Interviewer: How does a nanobody grip a surface that mixes exposed backbone, greasy patches and charges of both signs? That is the problem posed by this DHHA1 domain-containing protein from Mesangiospermae.

The target: MSIQMGSYLIRLLELDPEQVISRGQVTLSQKQTLIDDCLQKSFEIALGCGQFGNCLAVNADAISMLRSELGNQLANKSRNSNLRAIGAVVYKVPELNNDEMLKISLRSLGQEDMTSISQEFGGGGHRNASSFLLSVAEFEKWKVGAEPSNAETA

The starting nanobody: DVQLVESGGGLVQPGGSLRLSCAASGDIFIFSLLGWYRQAPGKQRELVATIQRYNDTDYADSVKGRFTISRDNAKNTVYLQMNSLRPEDTAVYYCNAVRAISVDELYVYWGQGTLVTVSS

In silico complex, binder last:
């Protein structure tokens, strides 16, 4: 019998009443796996086209509910890469029905204050957790080493 | 709270021009993104153009080169200049504004719409 990976996850969610804490523990383990997969696909951005230094970013459309922990771990990865200790978690907002708009959720470590960054882009938050909206087109300008989107190089 | 009121719609011949205005009841600089959407009869609402706080713009492919979005922060107004209009531009046009209030919350504002009819 051939069983896909999705079938395995369905079986882990079938819990009896004594498995409520176990469901939480399984969810935590699977959560970290999702975060790790996302972190492996991180890429460098120049915040505000370089106005605010460089950090790592990830596309988190599939796991945007995990943005806080993902962002904190990404900020660590940025610091370990000698970038600003900021993690940029990037995802679309389905409720807007607008594929050209992104929410940028920032997390930072320690003394990195991101309030001025979010204010520059009309966002909100506090010192170590903030967010703002940005167009896909503008965000592409922030990507370090991004290729032009046209075909003249091919 | 902030209200958006569109104006400038109407009947125009193909090839003609219209300028839509969206007047906000408050400071439009607070919005992360301002834009125009449209909905033609029997179709889903689609994005037309967006403008960010510092005037970075983006356009749907169907209107590039013909439509221009702009903003006047002093008048709290967003504009859509529509040139070289075609019958397929016929739709109700909606002003949209989006504000990130906190780490996890967005406020999304819509106007009531203004009708643009392009017919020969």

Designer: It has to match each patch with suitable chemistry. All structures and outcomes here are computed, not measured. Numbering runs sequentially along each chain, without an antibody scheme. Each round edits the reference, the best binder so far.

Interviewer: If L33R, in CDR1, were built, would it bind better than the starting design?

Designer: Probably not; it is predicted to fall short. L33 rests against target M101, a hydrophobic contact that arginine may suit poorly. The variant has no reliable pose.

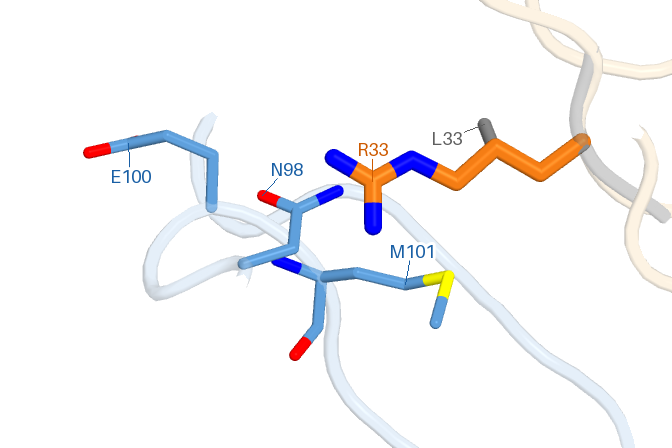
L33R laid onto the earlier pose near target N98, E100 and M101, with the old side chain gray, the new one orange and target residues blue. Each close-up shows one of several predicted models, with close polar atoms joined by dashes; the text counts only contacts that most of the models share.

Interviewer: True or false: L33Q weakens binding.

Designer: True, as predicted. The pose is again uncertain, but glutamine is neutral, so losing leucine's greasy surface may be the shared problem.

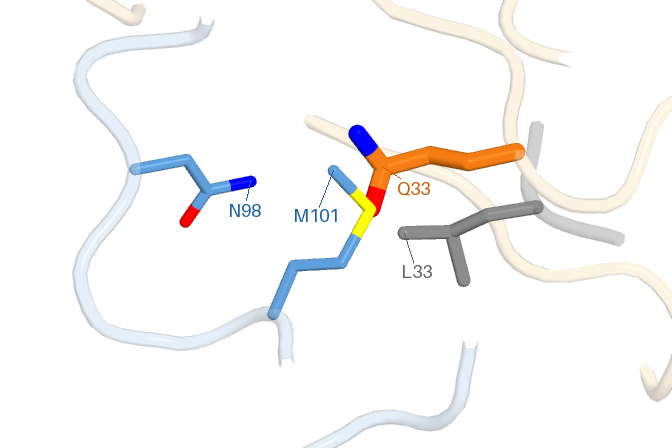
L33Q near target N98 and M101.

Interviewer: Do I101E, V103H and D104Q together, in CDR3, enhance binding?

Designer: No, predicted binding drops. In the reference, I101 grazes the target, V103 lies against target A129, and D104 forms a salt bridge with target R67. With no dependable new pose, no single edit can be blamed.

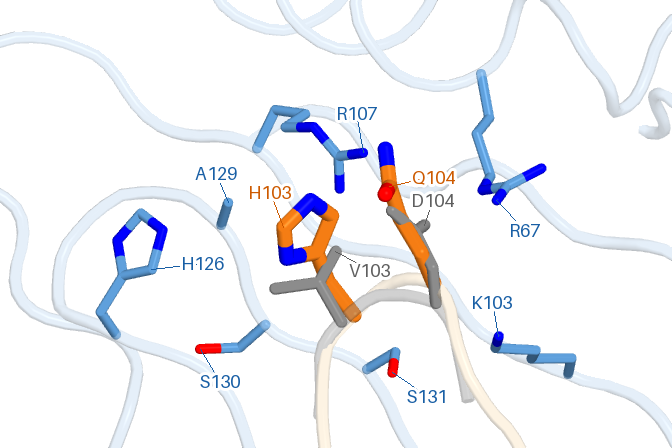
V103H and D104Q near target R67, K103 and A129.

Interviewer: Would A100V, also in CDR3, beat the reference?

Designer: Most likely, yes, and it becomes the reference. Alanine only skims the target, while valine packs against target G123. Filling that space may outweigh binder R53's lost contacts with target Q119 and F121.

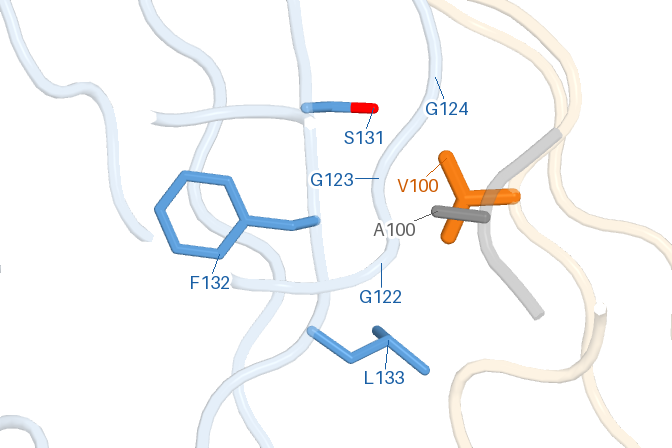
A100V near target G123 and S131.

Interviewer: True or false: V100M weakens binding.

Designer: False; predicted binding barely shifts. Methionine keeps target G123 and reaches S131, but binder S32 leaves target L133. Extra length seems to buy nothing, so valine stays.

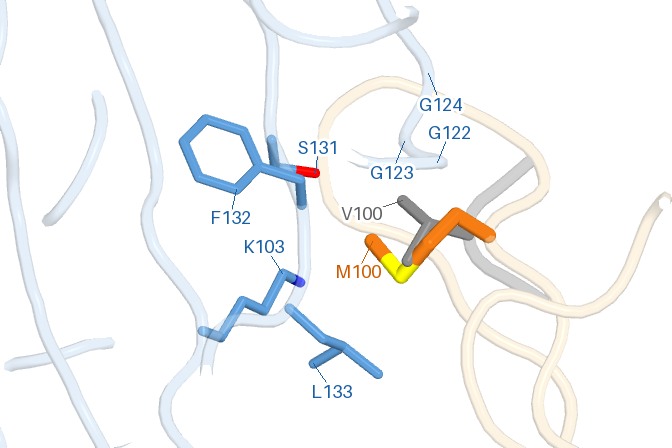
V100M near target G123, S131 and L133.

Interviewer: Does T57Y, in CDR2, enhance binding?

Designer: No, predicted binding is essentially unaltered. Neither residue touches the target consistently, and nearby contacts rearrange without net benefit.

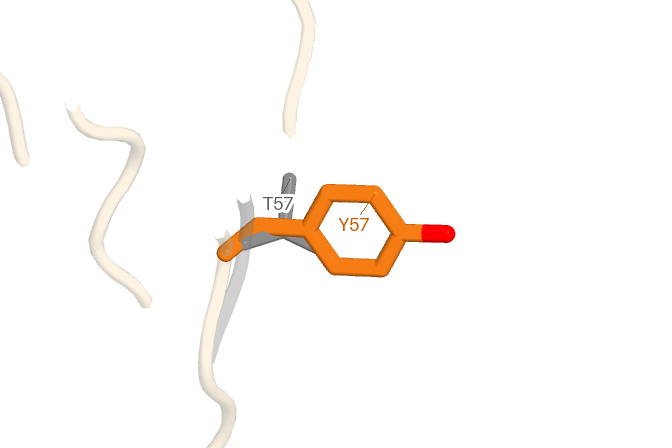
T57Y, with the old binder laid onto the new pose and no target residue close enough to draw.

Interviewer: Would D104G outdo the reference?

Designer: Probably not; expect weaker binding. Aspartate pairs with target R67 and R107. Glycine gains a backbone hydrogen bond to target L12, apparently too little to replace those salt bridges.

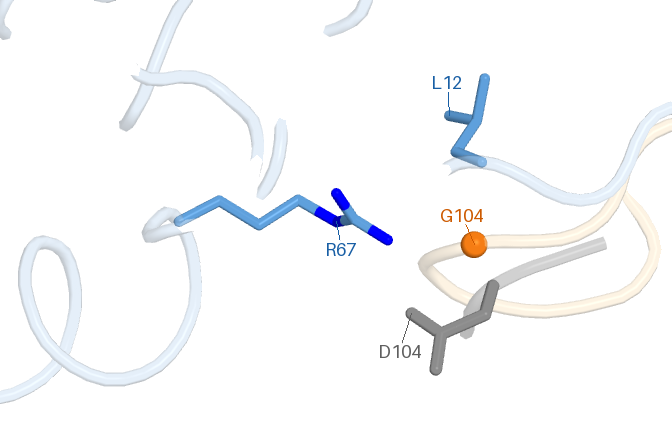
D104G near target L12 and R67, with the old binder laid onto the new pose.

Interviewer: True or false: Y54R, in CDR2, weakens binding.

Designer: False, predicted binding is far stronger, making this the new reference. Tyrosine hardly reaches target E120, whereas arginine forms a salt bridge with it and lies against F121. Binder Q52 also gains hydrogen bonds to target S135. Matching the acid plausibly drives the gain, even though binder D104 loses its bridge to target R107.

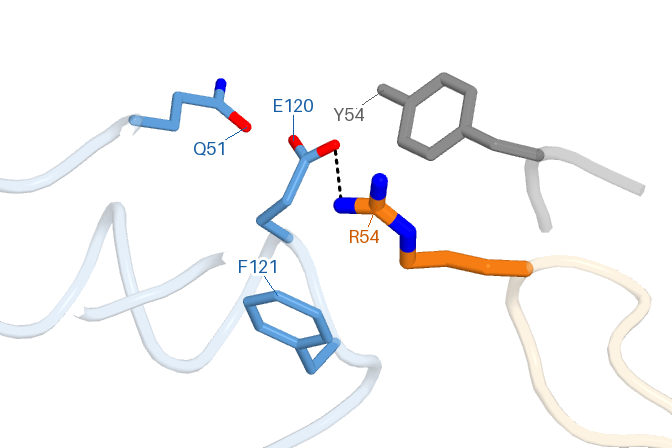
Y54R near target E120 and F121.

Interviewer: Do S32P, R53K and Y109F, one in each CDR, enhance binding?

Designer: No, they reduce predicted binding, and the pose moves. Proline lacks serine's hydrogen bond to the backbone of target G122, lysine loses arginine's packing on target F121, and phenylalanine loses tyrosine's contact with target S7. Any of these could matter.

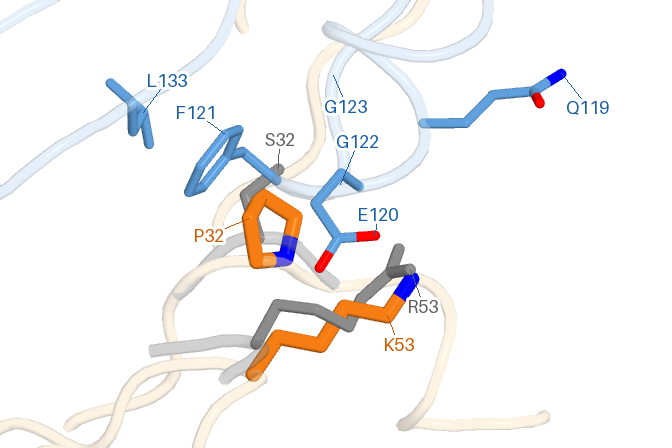
S32P and R53K near target F121, G122 and L133.

Interviewer: Would L33R beat the current reference?

Designer: Probably not; it is predicted to fall far short. Leucine now touches target M101 and L133. Arginine keeps only M101, and binder S32 loses its hydrogen bond to target G122. Again, this spot seems to want a hydrophobic side chain.

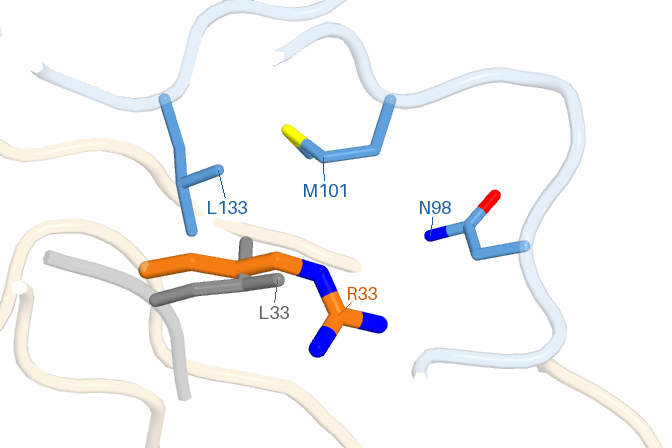
L33R near target M101 and L133.

Interviewer: True or false: S32E, V98W and Y107F together weaken binding.

Designer: True, by prediction. Glutamate trades serine's hydrogen bond to target G122 for bonds to the G123 and L133 backbone. In CDR3, tryptophan reaches target I10 and E95 but loses valine's contact with L133, while phenylalanine adds target S7. Binder R53 and V100 also lose packing. The contacts don't identify a culprit.

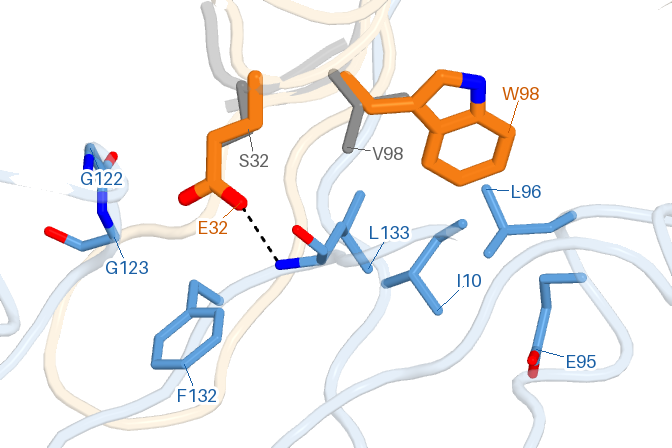
S32E and V98W near target I10, L96, G122 and L133.

Interviewer: Does L106D, in CDR3, enhance binding?

Designer: No, predicted binding falls. Leucine nestles against target V93, L96 and K103, with a backbone hydrogen bond to I10. Aspartate has only a salt bridge to target K103, and the pose shifts. That charge pair probably cannot repay the lost hydrophobic packing.

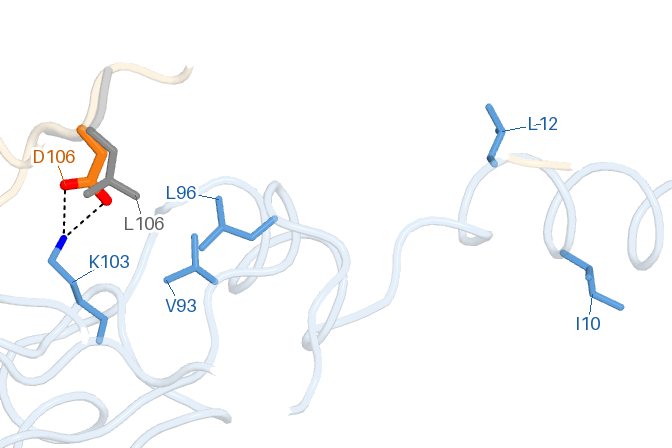
L106D near target V93, L96 and K103.

Interviewer: Would S102G, in the same loop, outperform the reference?

Designer: Probably not; they are predicted to be even. The pose adjusts, and this residue's backbone hydrogen bond moves from target S131 to G125, suggesting that the side chain matters little.

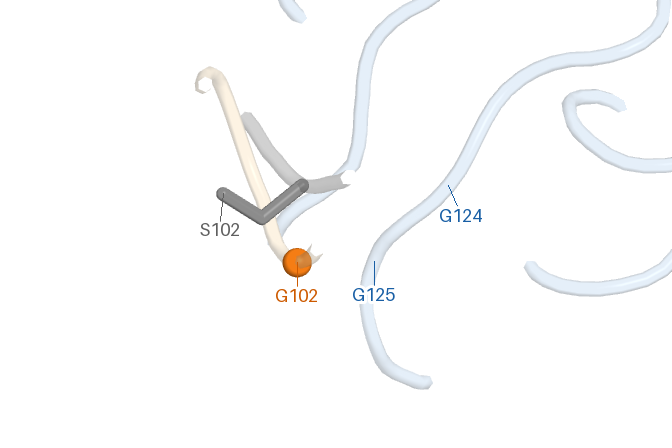
S102G near target G124 and G125.

Interviewer: True or false: I101M weakens binding.

Designer: False; predicted binding hardly changes. Isoleucine only brushes target G124 and G125, and methionine finds no lasting contact, so little seems at stake.

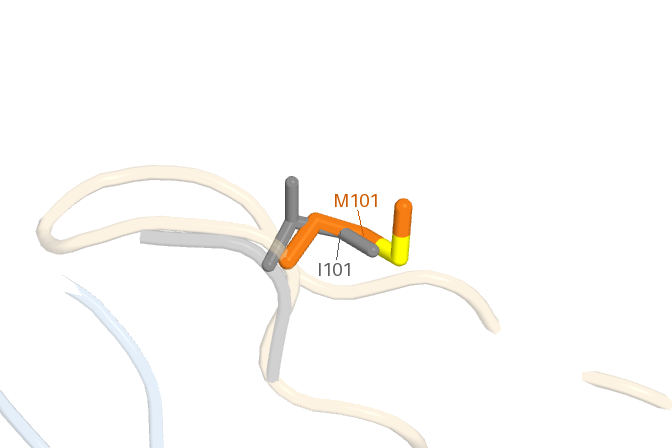
I101M, with no target residue close enough to draw.

Interviewer: Does R53Y, in CDR2, enhance binding?

Designer: Yes, predicted binding improves, and the edit is kept. Tyrosine retains arginine's packing on target F121 and G122 and adds E120, while binder R54 gains a hydrogen bond to E120's backbone. A flat ring may fit this surface better than a flexible chain.

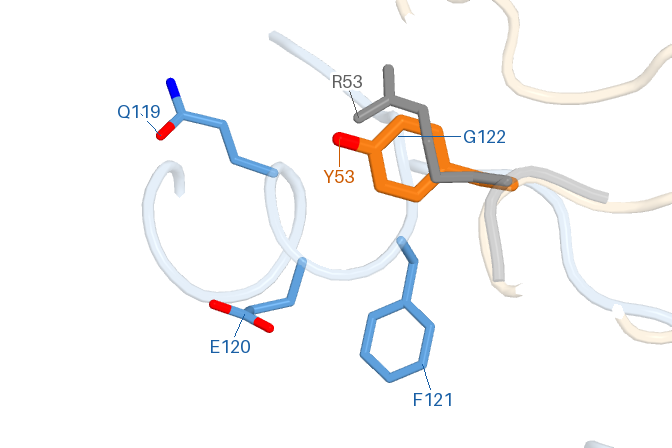
R53Y near target E120, F121 and G122.

Interviewer: Would S102N beat that reference?

Designer: Probably not; expect a tie. As with glycine, the backbone bond switches from target S131 to G125, and the new side chain adds no evident contact.

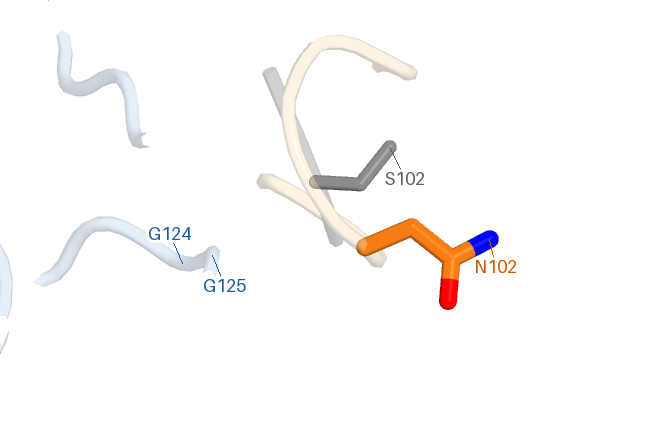
S102N near target G124 and G125.

Interviewer: True or false: I101V, V103A and V108I, all in CDR3, together weaken binding.

Designer: False, predicted binding strengthens, so all three are kept. Binder position 101 remains marginal. Alanine loses valine's contact with target R107 but keeps A129, S130 and the backbone bond to K103. At 108, isoleucine exchanges target Y8 and I10 for L96. The fit may be snugger, but no edit can be credited alone.

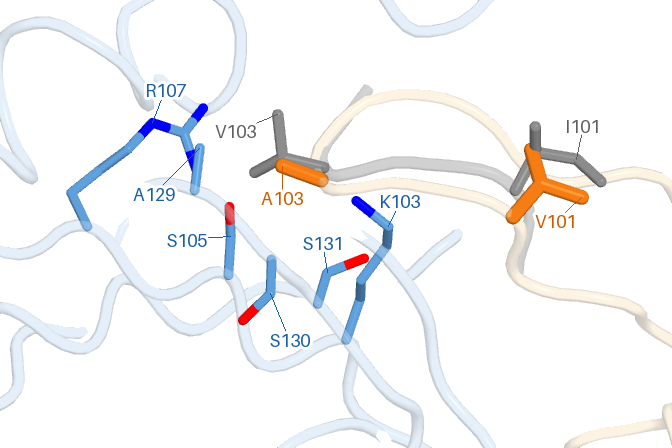
V103A and I101V near target K103, R107, A129 and S130.

Interviewer: Which design comes out best overall?

Designer: That one, carrying R53Y, Y54R, A100V, I101V, V103A and V108I. Its modelled interface is confident, and its predicted binding is far better than at the start.

Its sequence: DVQLVESGGGLVQPGGSLRLSCAASGDIFIFSLLGWYRQAPGKQRELVATIQYRNDTDYADSVKGRFTISRDNAKNTVYLQMNSLRPEDTAVYYCNAVRVVSADELYIYWGQGTLVTVSS

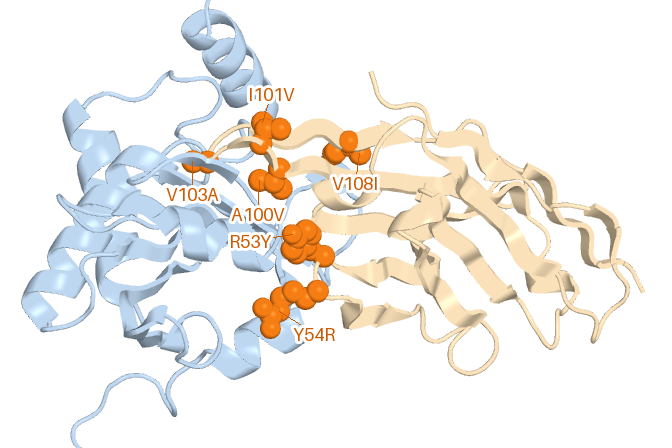
The final complex, with the target pale blue, the binder pale orange and side chains that differ from the start as orange spheres.

Interviewer: So what does this target want from a binder?

Designer: The predictions favor two charge matches: binder R54 against target E120, and binder D104 against target R67 and R107. They favor a ring at binder 53 beside target F121, valine at 100 over target G123, and leucines at 33 and 106. In the final model, binder V98 and I108 also cover target L96, while S32 and Q52 hydrogen-bond to target G122 and S135, though none of these four is tested alone.

The single edits at binder 57, 101 and 102 make little predicted difference. What the predictions discourage is a polar or charged side chain at 33, an acid at 106 even with a lysine to pair with, and stripping the acidic side chain from 104.